# A nanobody at the strand edge of small nuclear ribonucleoprotein F

An exposed β-strand offers backbone hydrogen bonds to any partner that can lie alongside it, but the neighboring side chains must also be accommodated. On small nuclear ribonucleoprotein F, the site mixed both demands: leucine and valine lay among amides, carboxylates and an arginine, so that covering a greasy patch risked burying a polar group.

Target sequence: MSAGMPINPKPFLNGLTGKPVLVKLKWGQEYKGFLVSVDGYMNMQLANTEEVIEGSVTGNLGEVLIRCNNVLYIKGMEDDDEEGEMRD

Starting nanobody, 125 residues: QVQLVESGGGLVQAGGSLRLSCAASGRTFDILAMGWFRQAPGKEREFVAAIIWSTGSTYYADSVKGRFTISRDNAKNTVYLQMNSLKPEDTAVYYCAASDSDVIRIRGIESYNYWGQGTQVTVSS

A model of the two together, with the target as the first chain:
């Protein structure tokens, strides 16, 4: 198994739908929000989205669509920070 | 390389209806969101409605929710705005917009990088 590569990320993303998530982009931007949906190209729609810089919320963005090719990882964030990583 | 052409504007009495159309042409494969913004005289351009290309999810400004409906026709690369129960406050130039950005704030004017020329909607009292 290649290190860190998920075999099929779609079931993992579907399991996060309706839950708070943290999305980190390849160039460092982080977004916290609720995962509303994932399309067939793995693009992600988030609600109640906050931009996070260096651990601090710096902006409230509302509804955001993120093209999947920019995502470094996504993790679930219920009441406690939990890590699940997805790599492309 | 994406061109947007609006149509369907005009003069209508309060309580009336109009349907706006926006035809997209050119290199539209990467478009993820399309929507409508409007600009009333003396005001900044504001969000009206958006539709997500791949999922069909729709978003509306609170001021139009329940009265306006955004939809699309995939075969024609066309987005529609059905405007019902029009009020004089809806008077504005309506602009079609599209985004191929990697991160799109769906209600944010800054995320839309293709724009039409606008179509005037005037609602008389």
């Amino acid at each position: 198994m290649s290190a860190g590569m998920p075999i099929n990320p779609k079931p993992f993303l579907n399991g996060l739908t309706g839950k708070p998530v943290l999305v980190k982009l390849k160039w460092g931007q982080e977004y916290k929000g609720f995962l509303v949906s994932v399309d067939g190209y793995m693009n992600m729609q988030l609600a109640n989205t906050e931009e996070v810089i260096e651990g601090s919320v710096t902006g409230n963005l509302g509804e955001v669509l993120i093209r999947c090719n920019n995502v470094l990882y996504i993790k679930g964030m219920e009441d406690d920070d939990e890590e699940g990583e997805m790599r492309d | 390389q994406v061109q947007l052409v609006e149509s369907g504007g005009g003069l209508v009495q309060a309580g009336g209806s109009l349907r706006l159309s926006c035809a997209a042409s050119g290199r539209t494969f990467d478009i993820l969101a399309m929507g409508w913004f409007r600009q009333a005289p003396g005001k900044e351009r504001e969000f009206v409605a958006a539709i997500i290309w791949s999922t069909g999810s729709t978003y509306y400004a609170d001021s139009v929710k329940g009265r306006f409906t955004i939809s699309r026709d995939n075969a024609k690369n066309t987005v529609y705005l059905q405007m019902n129960s029009l009020k004089p406050e809806d008077t504005a130039v309506y602009y079609c917009a599209a985004s191929d950005s990697d991160v799109i704030r769906i209600r944010g004017i800054e995320s839309y990088n293709y724009w039409g020329q606008g179509t005037q909607v005037t609602v008389s009292s």

Residues are numbered sequentially along each chain, without an antibody numbering scheme. All structures and effects came from computation, and none from experiment.

The nanobody's CDR3 paired with the target backbone at Glu63, Leu65 and Arg67. CDR2 faced target Asp39 and Gln45, while CDR1 reached Leu65 and Arg67. Every mutation was in the nanobody, and each mutant was built on and compared with the reference, the best design up to that point.

## 1. Ser101Tyr/Ile106Leu

Ser101 only grazed target Arg67, while Ile106 paired with the backbone of Glu63 and rested against Glu63 and Val64. Predicted binding remained comparable, and the reference stood. Tyr101 stayed peripheral, and Leu106 lost Val64 but kept the backbone bond, which may have mattered more than side-chain branching.

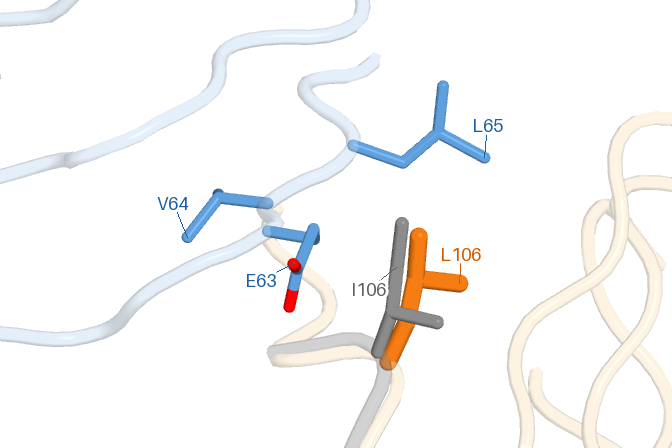
Ile106Leu beside target Glu63, Val64 and Leu65, with the old side chain gray, the new one orange and target residues blue. Here and below, any dashes link polar atoms that lie close in one sampled model; a bond that most other predictions lack is treated as absent in the text.

## 2. Ile52Phe/Thr55Met

In CDR2, Ile52 lay against target Gln45 and Leu65, and Thr55 touched Asp39 and hydrogen-bonded to Gln45. The mutant looked like an improvement in predicted binding and became the reference. Phe52 retained both partners, while Met55 gave up the hydrogen bond and lay across Val38 and Asp39. Larger nonpolar groups probably covered this face better, although their contributions could not be separated.

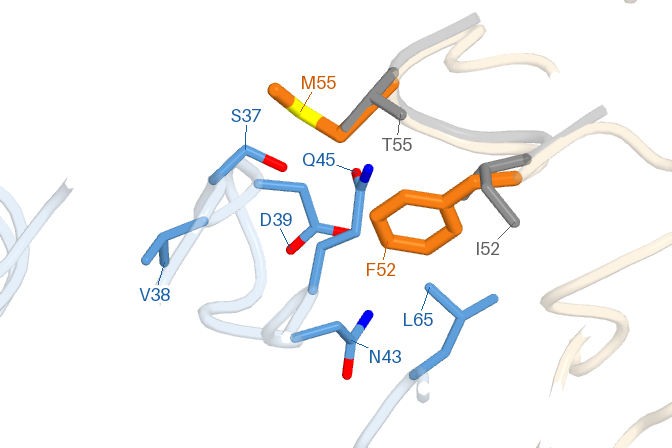
Ile52Phe/Thr55Met near target Val38, Asp39, Gln45 and Leu65.

## 3. Phe52Leu/Ser57Asn

Phe52 covered target Gln45 and Leu65, and Ser57 hydrogen-bonded to Gln45. Predicted affinity was on a par with the reference, which was retained. Leu52 touched the same residues, Asn57 bonded to Ser37 instead, and Met55 gained contact with Asn43 and Met44. Either both mutations were tolerated or their effects canceled.

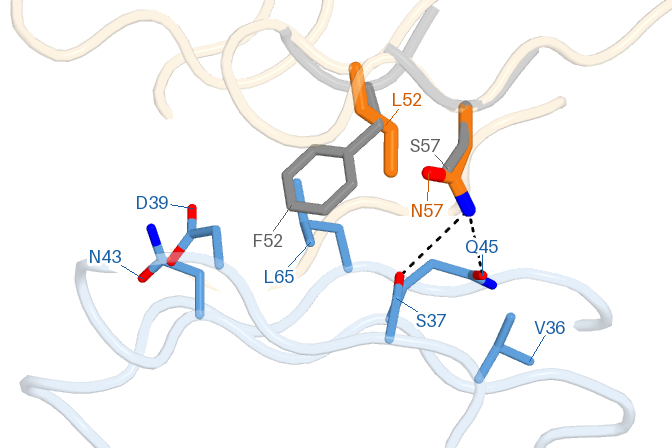
Phe52Leu/Ser57Asn near target Ser37, Gln45 and Leu65.

## 4. Ala33Thr/Arg105Ser

Ala33 scarcely reached target Leu65, and Arg105 leaned on Leu61. The resulting nanobody was predicted to bind about as tightly as the reference and was not adopted. Thr33 remained marginal, while Ser105 hydrogen-bonded to the Leu61 backbone. That bond may have offset lost contacts, including those of Ile104 with target Leu65.

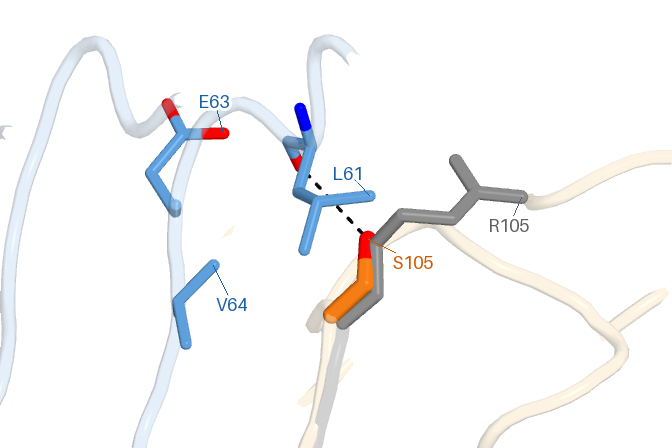
Arg105Ser beside target Leu61, Glu63 and Val64.

## 5. Ser57Asn/Asp102Gly

Ser57 bonded to target Gln45. Asp102 formed a backbone bond and a salt bridge with Arg67, and also bonded to Asn70. Predicted affinity improved, and both mutations were carried forward. Asn57 now bridged Ser37 and Gln45, while Gly102 held Arg67 and Asn70 through its backbone alone. The salt bridge was thus dispensable here, perhaps because it poorly repaid the desolvation of a carboxylate. Glycine could not take sole credit, since Asn57 bonded differently than in mutant 3.

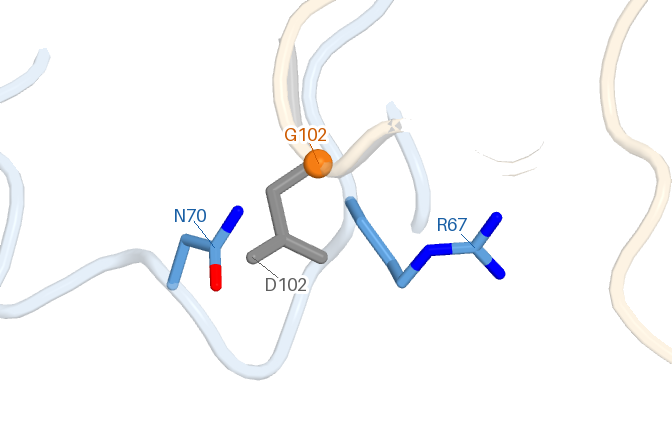
Asp102Gly beside target Arg67 and Asn70.

## 6. Tyr59Phe/Ser101Arg

Tyr59 lay on target Gln45 and Glu63 and hydrogen-bonded to the former, while Ser101 hardly met Arg67. The mutations made the modelled nanobody stickier toward the target, and this became the reference. Phe59 kept the packing without the hydroxyl, and Arg101 stayed at the margin. The contacts did not explain the gain, though Asn57 may have made a second bond to Gln45 redundant.

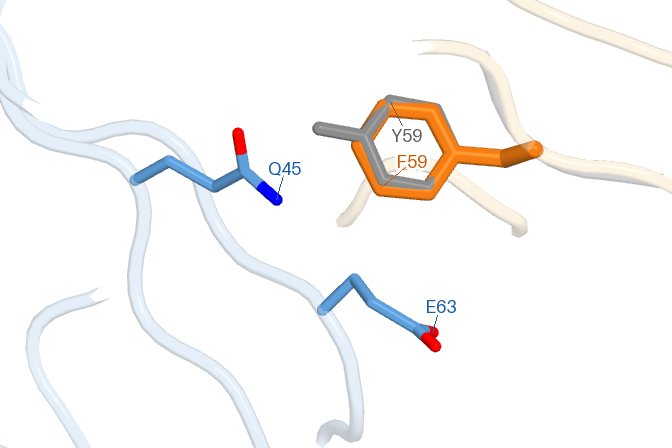
Tyr59Phe beside target Gln45 and Glu63.

## 7. Asp30Trp/Gly102Leu

Asp30 and Gly102 both bonded to target Arg67 through their backbones, and Gly102 also to Asn70. Predicted binding deteriorated, so the reference stayed. Trp30 kept its bond, while Leu102 pressed against Arg67 and Asn70 but lost the bond to the latter. Nonpolar bulk was plausibly a poor exchange in this polar corner.

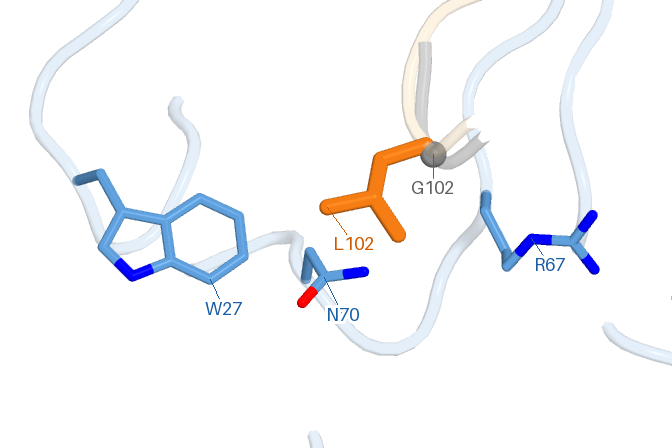
Gly102Leu near target Trp27, Arg67 and Asn70.

## 8. Asp100Gln/Ile104Arg

The backbone of Asp100 bonded to target Arg67, and Ile104 both paired with Leu65 and packed against it. In the prediction, this mutant was a long step backward and was discarded. No reliable binding arrangement emerged, leaving the new contacts unknown. A charge in the middle of the paired strand, against a leucine, was a plausible cause.

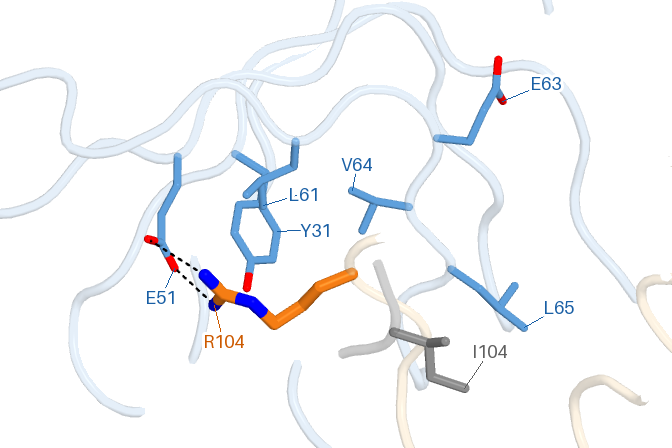
Ile104Arg near target Tyr31, Val64 and Leu65.

## 9. Leu32Tyr/Ile104Leu

Leu32 nestled among target Asn43, Leu65 and Arg67, and Ile104 adjoined Leu65. The variant suffered a large loss of predicted affinity and was set aside. Tyr32 hydrogen-bonded to Arg67 but abandoned the other two partners. Leu104 kept its contacts, whereas Ile106 lost target Leu65. Poorer coverage of that leucine, or the weaker strand preference of leucine at 104, may have been responsible.

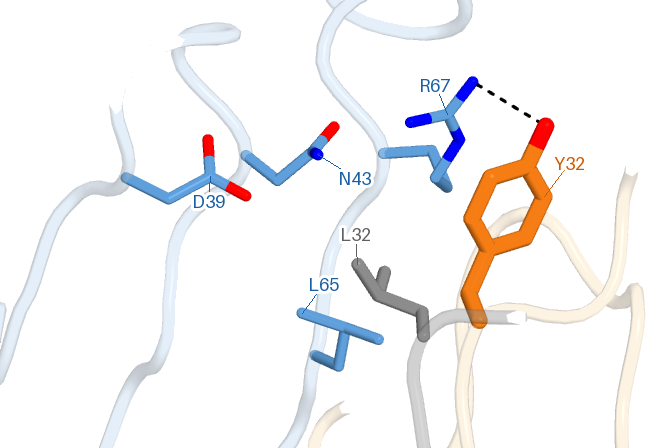
Leu32Tyr near target Asn43, Leu65 and Arg67.

## 10. Ser54Trp/Arg107Lys

Ser54 hydrogen-bonded to target Asp39, and Arg107 formed a salt bridge with Glu63. The product was predicted to be a far looser binder and was not kept. Trp54 touched Asp39 and Tyr41 without the hydrogen bond, and Lys107 found no stable partner. Both target carboxylates lost a polar interaction, which extra aromatic surface apparently could not replace.

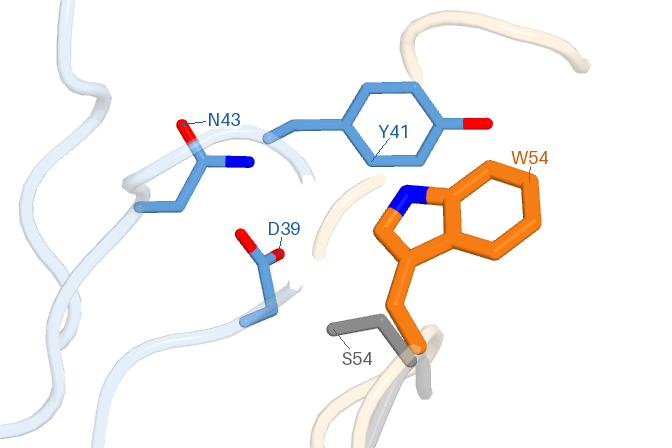
Ser54Trp near target Asp39, Tyr41 and Asn43.

## 11. Phe59Tyr/Arg105Pro

Phe59 rested on target Gln45 and Glu63, and Arg105 on Leu61. Computed affinity worsened, leaving the reference in place. Tyr59 regained its bond to Gln45, and Pro105 touched Leu61 and Val64. The added contacts did not account for the decline. Proline may have strained the paired strand, or the hydroxyl may have been unfavorable, consistent with mutant 6.

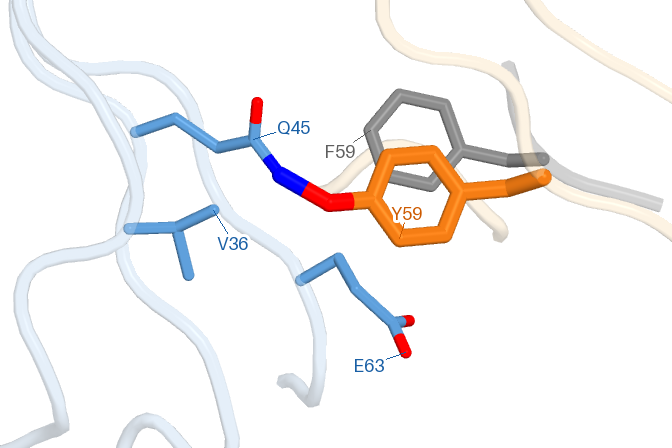
Phe59Tyr near target Val36, Gln45 and Glu63.

## 12. Phe52Lys/Phe59Asn

Phe52 now spanned target Asp39, Gln45 and Leu65, with Phe59 over Gln45 and Glu63. The mutations left the modelled nanobody much less sticky and were dropped. Lys52 formed a salt bridge with Glu63 and Asn59 hydrogen-bonded to it, but both left Gln45, and Arg107 lost its own bridge. The new polar groups seemed to compete for one carboxylate while sacrificing broad packing.

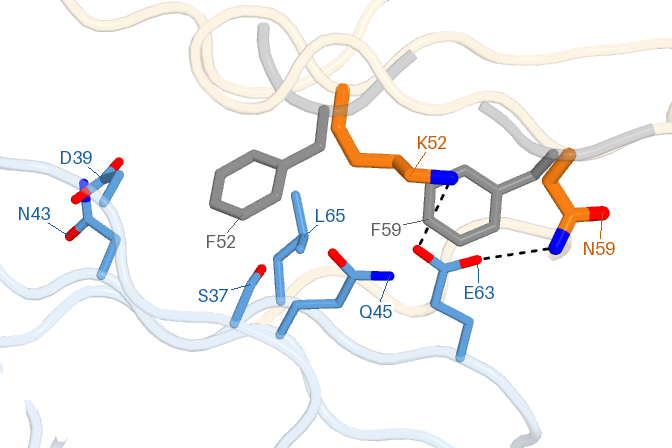
Phe52Lys/Phe59Asn near target Gln45, Glu63 and Leu65.

## 13. Phe59Pro/Gly102Glu

Phe59 covered target Gln45 and Glu63, while the Gly102 backbone engaged Arg67 and Asn70. Predicted binding deteriorated sharply, and the reference held. Pro59 touched only Glu63, and Asn57 lost its bond to Ser37, suggesting a disturbed CDR2. Glu102 bonded to Asn70 and the Arg67 backbone but formed no salt bridge to repay its desolvation.

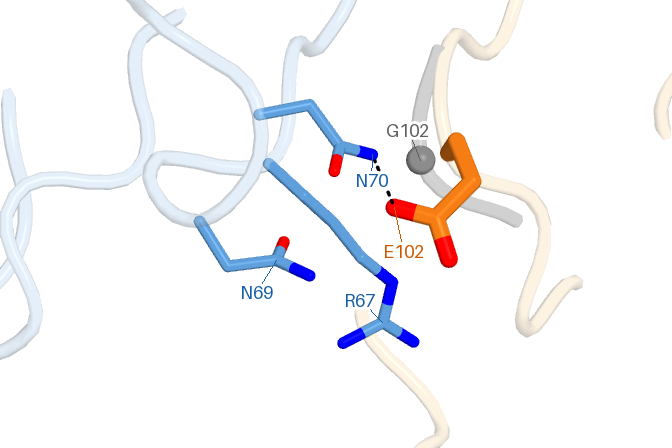
Gly102Glu beside target Arg67, Asn69 and Asn70.

## 14. Ala33Lys/Arg107Ala

Ala33 sat at the fringe of target Leu65, and Arg107 was ion-paired with Glu63. The mutant looked like a major setback for predicted binding and went no further. The complex could not be modelled with confidence. Alanine could not supply the salt bridge, and lysine at 33 may also have crowded the interface.

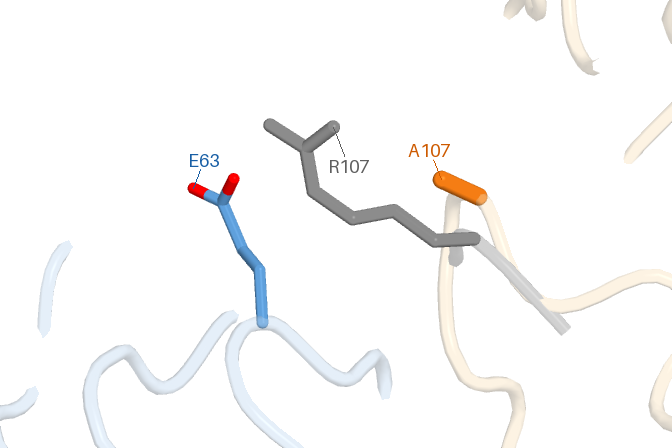
Arg107Ala beside target Glu63.

## 15. Asp30Asn/Phe52Tyr

Asp30 bonded through its backbone to target Arg67, and Phe52 lay on Asp39, Gln45 and Leu65. Predicted affinity fell, and the reference was kept. Asn30 preserved its bond. Tyr52 added hydrogen bonds to Asp39 and the Asn43 backbone, while Asn57 lost Ser37. Burying the hydroxyl may have cost more than it returned, or the loss of negative charge near Arg67 may have hurt.

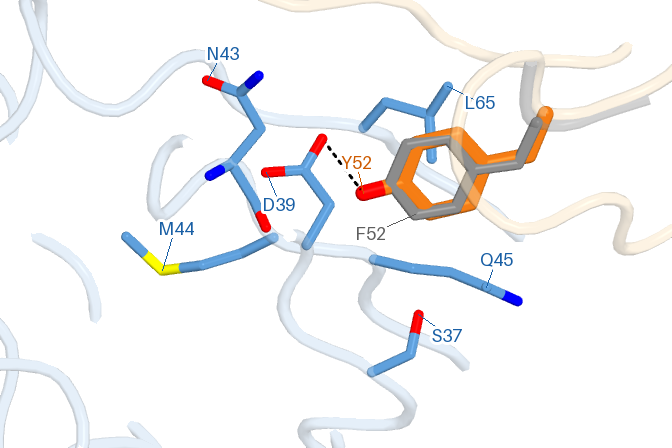
Phe52Tyr near target Ser37, Asp39, Asn43 and Gln45.

## 16. Phe52Ile/Ser54Pro

Phe52 and Ser54 both touched target Asp39, the serine also through a hydrogen bond. This nanobody was predicted to bind far more loosely than the reference and was rejected. Ile52 reached only Gln45 and Leu65, and Pro54 met Asp39 without bonding. As in mutant 10, removal of the serine hydroxyl accompanied a large decline, though proline could also have distorted the loop.

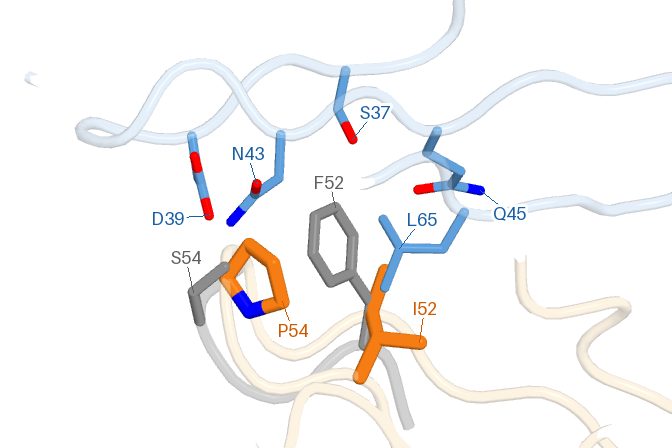
Phe52Ile/Ser54Pro near target Asp39, Gln45 and Leu65.

## What the target asks of a binder

The best design was mutant 6, carrying Ile52Phe/Thr55Met/Ser57Asn/Tyr59Phe/Ser101Arg/Asp102Gly. Its interface was modelled with confidence, and its predicted binding far exceeded that of the start.

Final sequence: QVQLVESGGGLVQAGGSLRLSCAASGRTFDILAMGWFRQAPGKEREFVAAIFWSMGNTFYADSVKGRFTISRDNAKNTVYLQMNSLKPEDTAVYYCAASDRGVIRIRGIESYNYWGQGTQVTVSS

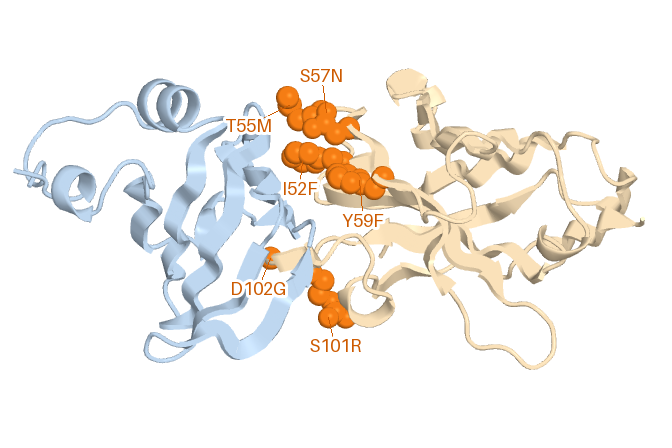
The final complex, with the target pale blue, the nanobody pale orange and side chains that differ from the start as orange spheres.

Since mutations came in pairs, individual preferences remain inferences. The predictions favored a CDR3 strand whose positions 102, 104 and 106 paired with target Arg67, Leu65 and Glu63, with glycine at 102 and isoleucine at 104. Target Leu65 and Gln45 were best served by nonpolar cover from Leu32, Phe52 and Phe59, with Met55 nearby. Three polar partners completed the arrangement: Ser54 for target Asp39, Asn57 for Ser37 and Gln45, and Arg107 for Glu63. Positions 101, 105 and 106 allowed some variation.

The predictions disfavored charge at 52 or 104, large side chains at 102, proline at 54, 59 or 105, and replacement of Ser54 or Arg107. Extra hydrogen bonds from tyrosines at 32, 52 or 59 brought no predicted benefit in the pairs tried.